Refining a nanobody against a bacterial monooxygenase

The target was a bacterial antibiotic biosynthesis monooxygenase.

Target sequence: MSNALTWIVLMSVRDGELDNARTLMREMVESTQAEPGTLAYEWFLTEDSSTCHLYERYADSDAAMVHIGTFGQKYAERFMGCFEPTNVHVYGEPSAEARTALDEFDATYFGTFGGFFR

Starting nanobody, numbered sequentially along the chain: QVQLQESGGGLVQPGGSLRLSCAASGDIFSIFIVGWYRQSPGKQRELVATIFSSGYTAHVYSVKGRFTISRENAKNAWYLQMNSLKPEDTGVYYCHAVDRGFKSSWGQGTQVTVSS

The two are predicted to dock like this:
Amino acid sequence: MSNALTWIVLMSVRDGELDNARTLMREMVESTQAEPGTLAYEWFLTEDSSTCHLYERYADSDAAMVHIGTFGQKYAERFMGCFEPTNVHVYGEPSAEARTALDEFDATYFGTFGGFFR
Amino acid sequence: QVQLQESGGGLVQPGGSLRLSCAASGDIFSIFIVGWYRQSPGKQRELVATIFSSGYTAHVYSVKGRFTISRENAKNAWYLQMNSLKPEDTGVYYCHAVDRGFKSSWGQGTQVTVSS
């Protein structure tokens, strides 16, 4: 089994905030590209732009912690102004530290059942 | 609400060390993460180190190995130990806390000047 940690953030875009959300997303993507342990960081929007899913994949829990720290410090307050998160679904086996941090987002955890990632 | 106050800045020669302190008051048990930012003259404020309530720490590449963020629970204080200081480390250093509701609190900043 890989040490990789993946999660999906399910959220709505707050009324009237789409332009701010787009600006913030671009800033967060640029910041996240500099993180050597972040393997995937993809934002998806419904056609009416009301619902947004963010797919994230990290090489391991330490890589995830780097991102969570940056998010919390730089982006969390603005993020909550643009989006309303409804669920965070975490896939893999987070370390104790990563689980403690992800619990702050009311995460639901799914352990590995099978399969592979290339 | 959390109130933050930095201290420990000053003038130091290249290669020297400083320890910055950030004292917290108010609703300190709600704090999720604390970080140190620096702002060099003419530049934007940049995050240099983060510590989670669990004690887990992260540092940006440019200061890794030279700076260490830490916490002293008994004093409700956080520290940035800065070693092997360089002129490019000159700037105003800010303590920043984010609570479990994701609200930010900032200190007023403390000046660090690295010069011969």
């Amino acid at each position: 089994m890989s040490n990789a940690l993946t999660w999906i953030v399910l959220m709505s875009v707050r009324d009237g905030e789409l332009d701010n959300a787009r600006t913030l997303m671009r800033e967060m993507v640029e910041s996240t590209q500099a993180e050597p342990g972040t393997l995937a960081y993809e934002w998806f929007l419904t056609e009416d732009s009301s619902t947004c899913h963010l797919y994230e994949r990290y090489a391991d829990s330490d890589a995830a912690m780097v991102h969570i720290g940056t998010f919390g410090q730089k982006y969390a307050e603005r993020f909550m102004g643009c989006f309303e998160p409804t669920n965070v679904h975490v896939y893999g086996e987070p370390s104790a530290e990563a689980r403690t941090a992800l619990d702050e987002f009311d995460a639901t955890y799914f352990g590995t059942f099978g399969g592979f990632f290339r | 609400q959390v109130q933050l106050q930095e201290s420990g800045g000053g003038l130091v020669q290249p290669g020297g060390s400083l320890r910055l302190s950030c004292a917290a008051s108010g609703d300190i048990f709600s704090i999720f993460i604390v970080g140190w930012y620096r702002q060099s003259p003419g530049k934007q404020r940049e995050l240099v180190a983060t510590i989670f309530s669990s004690g887990y720490t992260a540092h940006v590449y440019s200061v890794k190995g030279r700076f260490t963020i830490s916490r002293e629970n008994a004093k409700n204080a956080w520290y940035l130990q800065m070693n092997s200081l360089k002129p490019e480390d000159t700037g105003v250093y800010y303590c920043h806390a984010v609570d479990r509701g994701f609200k930010s609190s900032w200190g007023q900043g403390t000046q660090v000047t690295v010069s011969s």

All structures and changes in binding described here were computed, and none was checked by experiment.

The first variant, S54L, replaced a serine in the nanobody's CDR2 loop that had no consistent contact with the target. Binding was predicted to weaken sharply, and the model could no longer place the nanobody reliably. Leucine may be too long for this spot, but there was no lost serine contact to explain the drop.

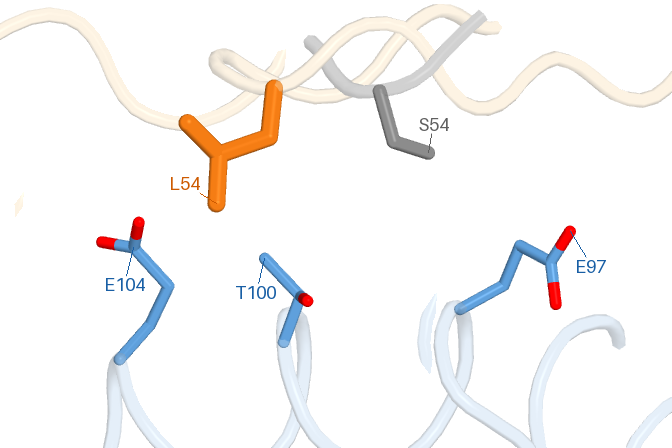
S54L near the target's Glu97, Thr100 and Glu104, with the old side chain in gray, the new one in orange and target residues in blue. Each close-up shows one of several predicted models, with close polar atoms joined by dashes; some don't hold up in repeat predictions, and the text doesn't count them.

F32R+H96N changed a CDR1 phenylalanine resting against the target's Ala101, Glu104 and Phe105, and a CDR3 histidine hydrogen-bonded to its Gln73. The calculation showed a large loss in affinity, with no dependable placement. Arginine brings charge to a partly greasy patch and asparagine has less reach than histidine, so either could have been responsible.

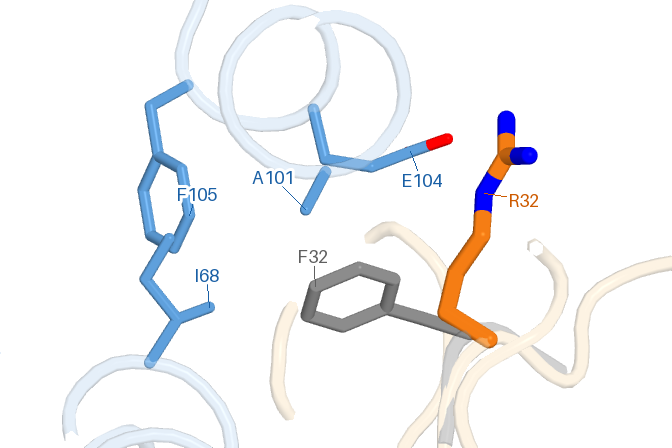
F32R overlaid on the earlier pose, with the target's Ile68, Ala101, Glu104 and Phe105.

I33Y+T50Q+F52W+S104K touched all three binding loops. Ile33 lay against the target's Gly72 and Gln73, and Thr50 grazed its Gly69 and Gln73. Phe52 covered the target's Met65, Ile68, Gly69 and Ala101, while Ser104 hydrogen-bonded to its Glu77. This variant was predicted to be a much weaker binder, and its position was uncertain. Every new side chain was larger, which may have crowded a close fit.

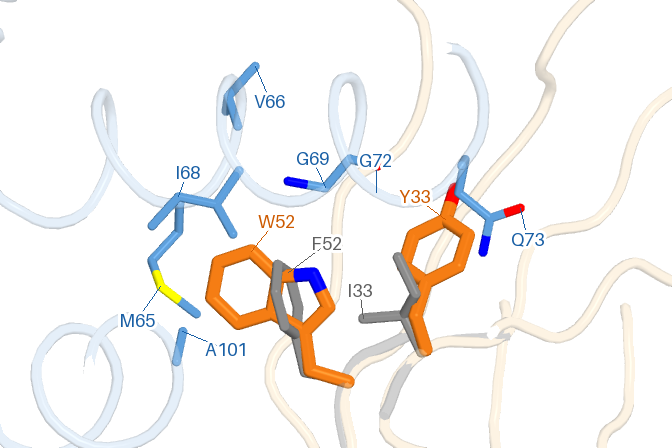
F52W and I33Y overlaid on the earlier pose, with target residues including Met65, Ile68, Gly69 and Gln73.

V98I enlarged a CDR3 valine that only brushed the target's Gly72 and Gln73. In the model it fell far behind the working design, which was still the starting sequence, and found no clear binding position. A single extra carbon was enough, suggesting that this lightly touching residue had little room to spare.

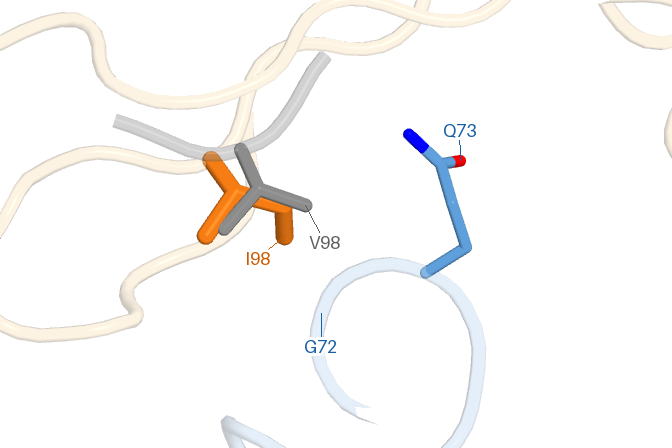
V98I beside the target's Gly72 and Gln73.

T50L+Y56L altered two CDR2 residues: Thr50, near the target's Gly69 and Gln73, and Tyr56, which hydrogen-bonded to the target's Asp62 and leaned on its Met65 and Glu97. The model expected binding to fall steeply and could not settle on a complex. Both substitutions removed a hydroxyl, and their effects could not be separated.

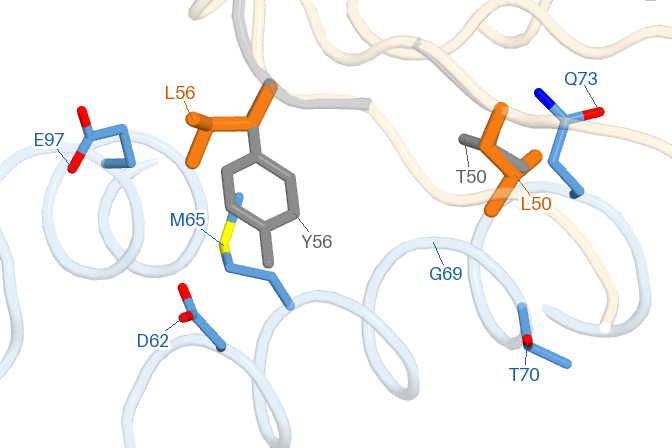
Y56L and T50L overlaid on the earlier pose, with target residues including Asp62, Met65, Gln73 and Glu97.

T50A trimmed that same threonine on its own. It yielded a far looser predicted binder with no reliable orientation. Thr50 evidently mattered more than its light contacts implied, perhaps because its branched shape and hydroxyl together suit the space beside the target's Gln73.

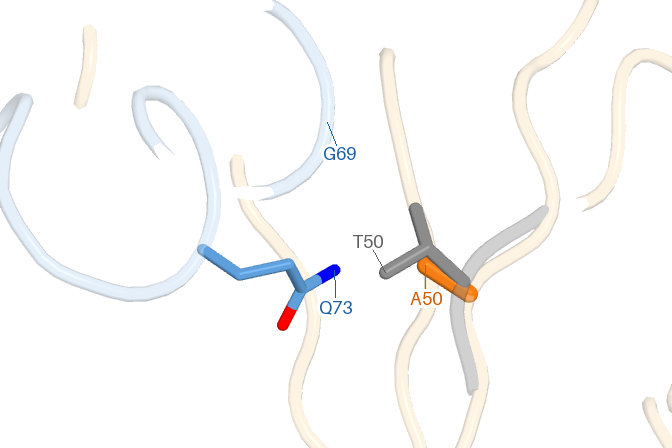
T50A overlaid on the earlier pose, with the target's Gly69 and Gln73.

I33T+V34L+G35Y+S54R rewrote three consecutive CDR1 residues along with the noncontacting Ser54. Ile33 met the target's Gly72 and Gln73, while Val34 and Gly35 just reached its Gln73. The prediction was for much weaker binding, without a trustworthy arrangement of the two proteins. A tyrosine ring where glycine had been could easily obstruct the target, though it was not tested alone.

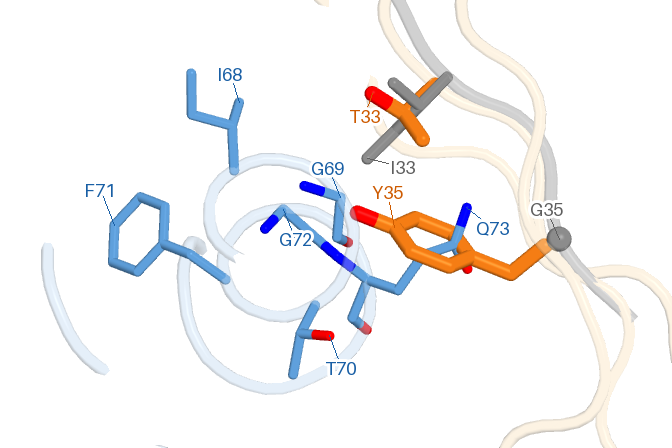
G35Y and I33T overlaid on the earlier pose, with the target's Ile68 through Gln73.

I33V+R100A shortened both the isoleucine facing the target's Gly72 and Gln73 and a CDR3 arginine that formed a salt bridge with its Glu104. Computed affinity dropped heavily, and the placement became uncertain. Alanine cannot make that salt bridge, and valine offers less surface than isoleucine, so both may have contributed.

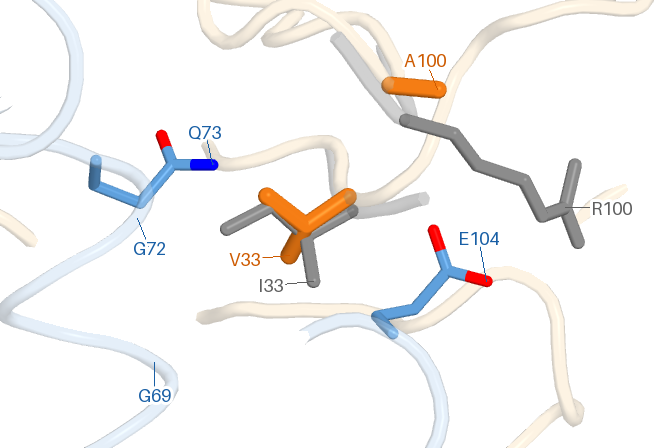
I33V and R100A with the target's Gly69, Gly72, Gln73 and Glu104.

F102L+S104A changed two CDR3 residues: Phe102, nestled against the target's Ala76, Met80 and Phe105, and Ser104, the hydrogen-bond partner of its Glu77. The variant was modelled as by far the weaker binder and did not dock convincingly. Leucine may have fitted the hydrophobic patch poorly, and alanine had no hydroxyl to offer the glutamate.

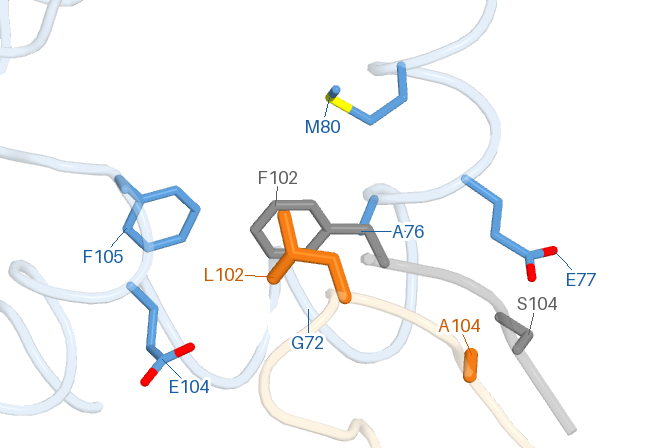
F102L and S104A with target residues including Ala76, Glu77, Met80 and Phe105.

T50I+S54Q returned to the threonine skimming the target's Gly69 and Gln73 and to the free serine nearby. It badly underperformed the working design in the prediction, with no well-defined complex. Isoleucine keeps threonine's branching but is larger and nonpolar, which may not suit the site, although the longer glutamine could share the blame.

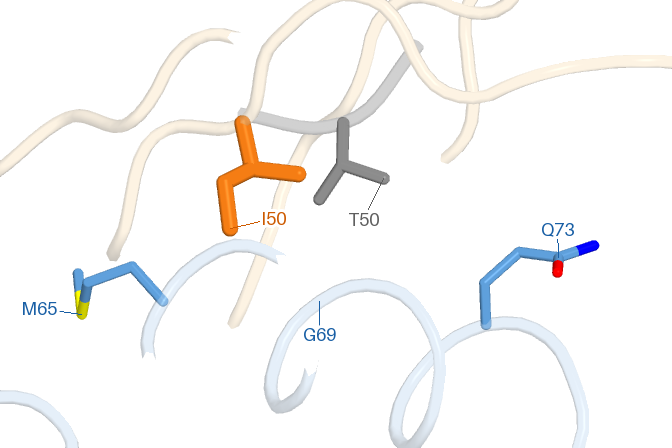
T50I with the target's Met65, Gly69 and Gln73.

I33Y+Y56D put a ring at the position facing the target's Gly72 and Gln73, and replaced the tyrosine that touched its Asp62, Met65 and Glu97. Binding was expected to fall a long way, and the nanobody's position was left unresolved. The new aspartate would face two acidic residues, so repulsion is plausible, as is crowding by Tyr33.

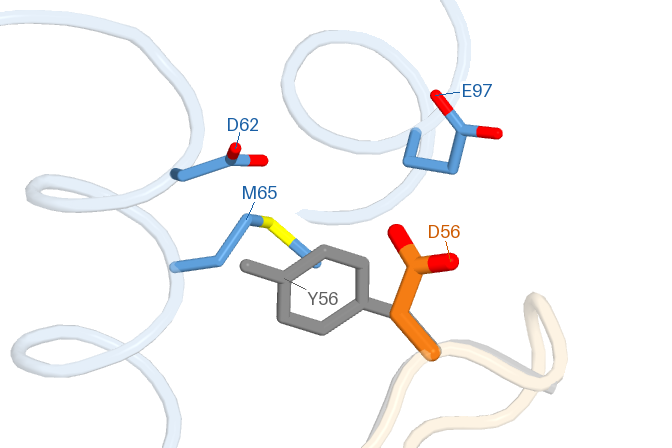
Y56D overlaid on the earlier pose, with the target's Asp62, Met65 and Glu97.

F32W+F102M replaced the two phenylalanines that shared the target's Phe105. Phe32 also touched the target's Ala101 and Glu104, and Phe102 its Ala76 and Met80. The pair yielded a tighter predicted binder and became the working design. Trp32 kept the contacts with Glu104 and Phe105, gave up Ala101, and reached the target's Ile68 and Gly72. Met102 retained the partners of the old ring. The broader tryptophan probably covered more surface while the flexible methionine adapted beside it, but neither can be credited alone.

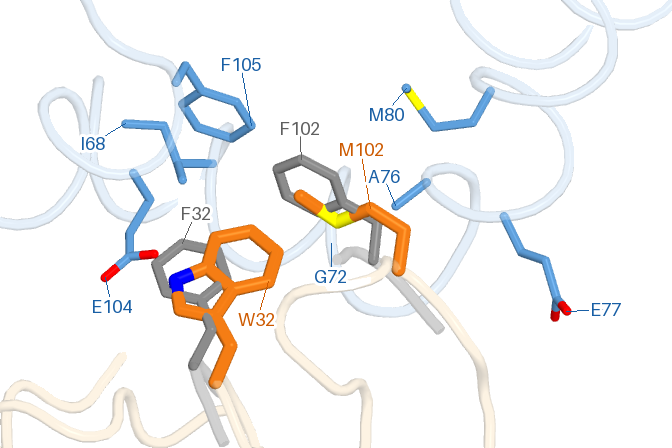
F102M and F32W with target residues including Ile68, Gly72, Met80 and Phe105.

S54V+Y56K+G101E+K103R was built on that design. Ser54 and Gly101 had no steady partners, Lys103 grazed the target's Glu77, and Tyr56 had been contacting its Asp62, Met65 and Glu97. Binding was predicted to strengthen, and all four substitutions were carried forward. Val54 now rested against the target's Thr100. Lys56 and Glu101 made no lasting contacts, and Arg103 still only grazed Glu77. Elsewhere, the nanobody's Ile33 gained contact with the target's Gly69 and lost it with Gln73. Compact valine may fit where leucine did not, and lysine may suit the acidic surroundings, but the cause was not isolated. Tyr56's hydrogen bond was dispensable, at least in this combination.

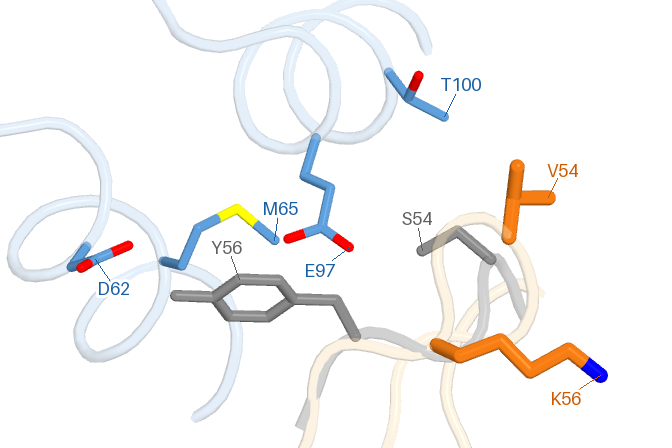
Y56K and S54V with the target's Asp62, Met65, Glu97 and Thr100.

G35D added an acidic side chain to the CDR1 glycine just within reach of the target's Gln73. The result was a large computed loss in affinity and no reliable placement. Together with the earlier tyrosine variant, this suggested that the position needs to stay very small, though burying a charge could also be costly.

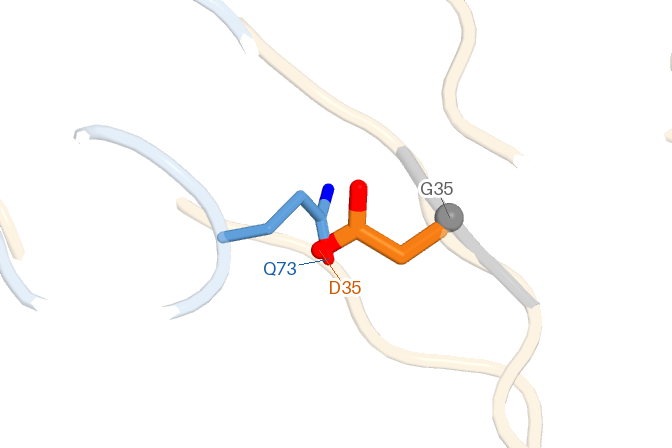
G35D overlaid on the earlier pose, with the target's Gln73.

Next came T50I+G55R+T57D+H96N. In the working design, Thr50 and His96 both hydrogen-bonded to the target's Gln73. Gly55 lay at the edge of the target's Glu97, and Thr57 hydrogen-bonded to that glutamate while touching the target's Met65. The variant was predicted to bind far more weakly, and its orientation was unclear. It disturbed both of those partners of Gln73 and set an aspartate beside Glu97, any of which could have hurt.

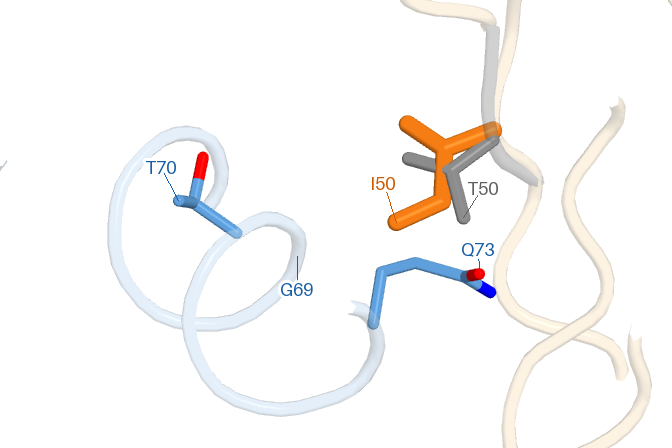
T50I overlaid on the earlier pose, with the target's Gly69, Thr70 and Gln73.

T50S+F52W+G55L+R103N changed Thr50, bonded to the target's Gln73, and Phe52, spread across its Met65, Ile68, Gly69 and Ala101. It also replaced Gly55 and Arg103, which lightly touched the target's Glu97 and Glu77, respectively. The model put it far behind the working design and could not position it with confidence. Serine kept a hydroxyl but lost threonine's methyl group, and tryptophan may have been too wide, though the other two substitutions cloud any explanation.

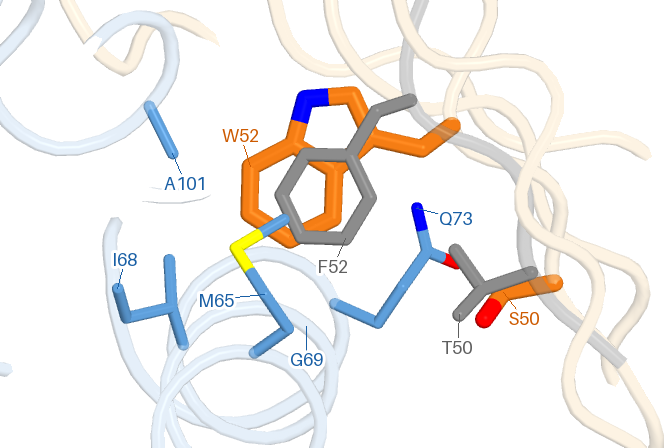
F52W and T50S with the target's Met65, Ile68, Gly69, Gln73 and Ala101.

V98L+R103P altered two CDR3 residues in faint contact with the target, Val98 at Gly72 and Arg103 at Glu77. The model expected a steep fall in binding and produced no convincing complex. Leucine may fit no better than isoleucine did, and proline could have distorted the loop.

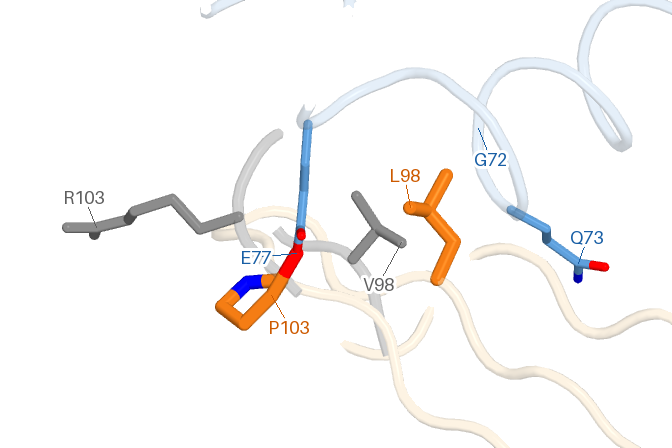
V98L and R103P with the target's Gly72, Gln73 and Glu77.

V98S made the valine beside the target's Gly72 smaller and polar. It gave a much looser predicted binder. The complex was still defined: Ser98 brushed the target's Gly72 and Ala76, and the nanobody's Val34 gained a backbone hydrogen bond to the target's Gln73. These contacts do not explain the loss. With both larger and smaller replacements faring poorly, valine may be a close fit that supports the loop's shape.

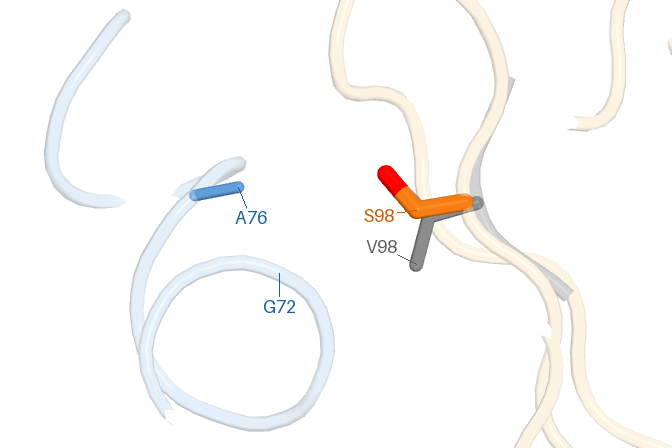
V98S with the target's Gly72 and Ala76.

I33L moved the branch point of the CDR1 side chain lying against the target's Gly69. Binding was predicted to strengthen, and the substitution was kept. Leu33 touched both Gly69 and Gly72 of the target. Glycines leave a shallow patch on a helix, and leucine probably lay across it better than isoleucine, without the bulk of tyrosine.

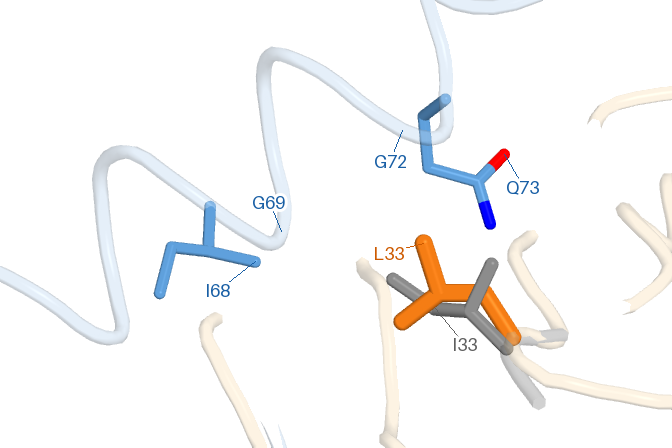
I33L with the target's Ile68, Gly69, Gly72 and Gln73.

The best design overall carried F32W+I33L+S54V+Y56K+G101E+F102M+K103R. It was predicted to bind far better than the starting nanobody, with a confidently modelled interface.

Final sequence: QVQLQESGGGLVQPGGSLRLSCAASGDIFSIWLVGWYRQSPGKQRELVATIFSVGKTAHVYSVKGRFTISRENAKNAWYLQMNSLKPEDTGVYYCHAVDREMRSSWGQGTQVTVSS

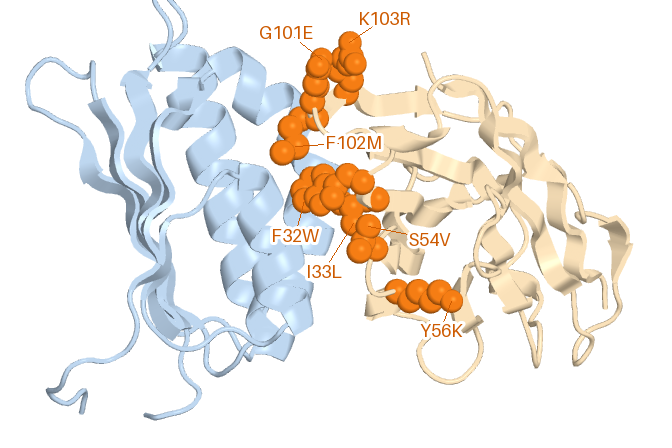
The whole final complex, with the target in pale blue, the nanobody in pale orange and the side chains that differ from the start as orange spheres.

The predictions favor a binder that lays hydrophobic side chains closely along this target's helices. In the nanobody, that meant a broad aromatic at 32 reaching the target's Ile68, Gly72, Glu104 and Phe105, leucine at 33 over its Gly69 and Gly72, and phenylalanine at 52 against its Met65, Ile68 and Gly69. Flexible Met102 covered the target's Ala76, Met80 and Phe105, and compact Val54 met its Thr100.

They also favor keeping the polar anchors. The nanobody's Thr50 and His96 hydrogen-bonded to the target's Gln73, and its framework Tyr37 bonded to that residue's backbone. The nanobody's Arg100 paired with the target's Glu104, its Ser104 with Glu77, and its Tyr61 with Thr70.

The clearest things to avoid, according to the model, are replacing the nanobody's Gly35, Thr50 or Val98, or putting leucine at 54, since single substitutions there brought large predicted losses. Bulkier rings at 33 or 52, and aspartates facing the target's Asp62 and Glu97, also looked unfavorable, though they were only tried alongside other substitutions.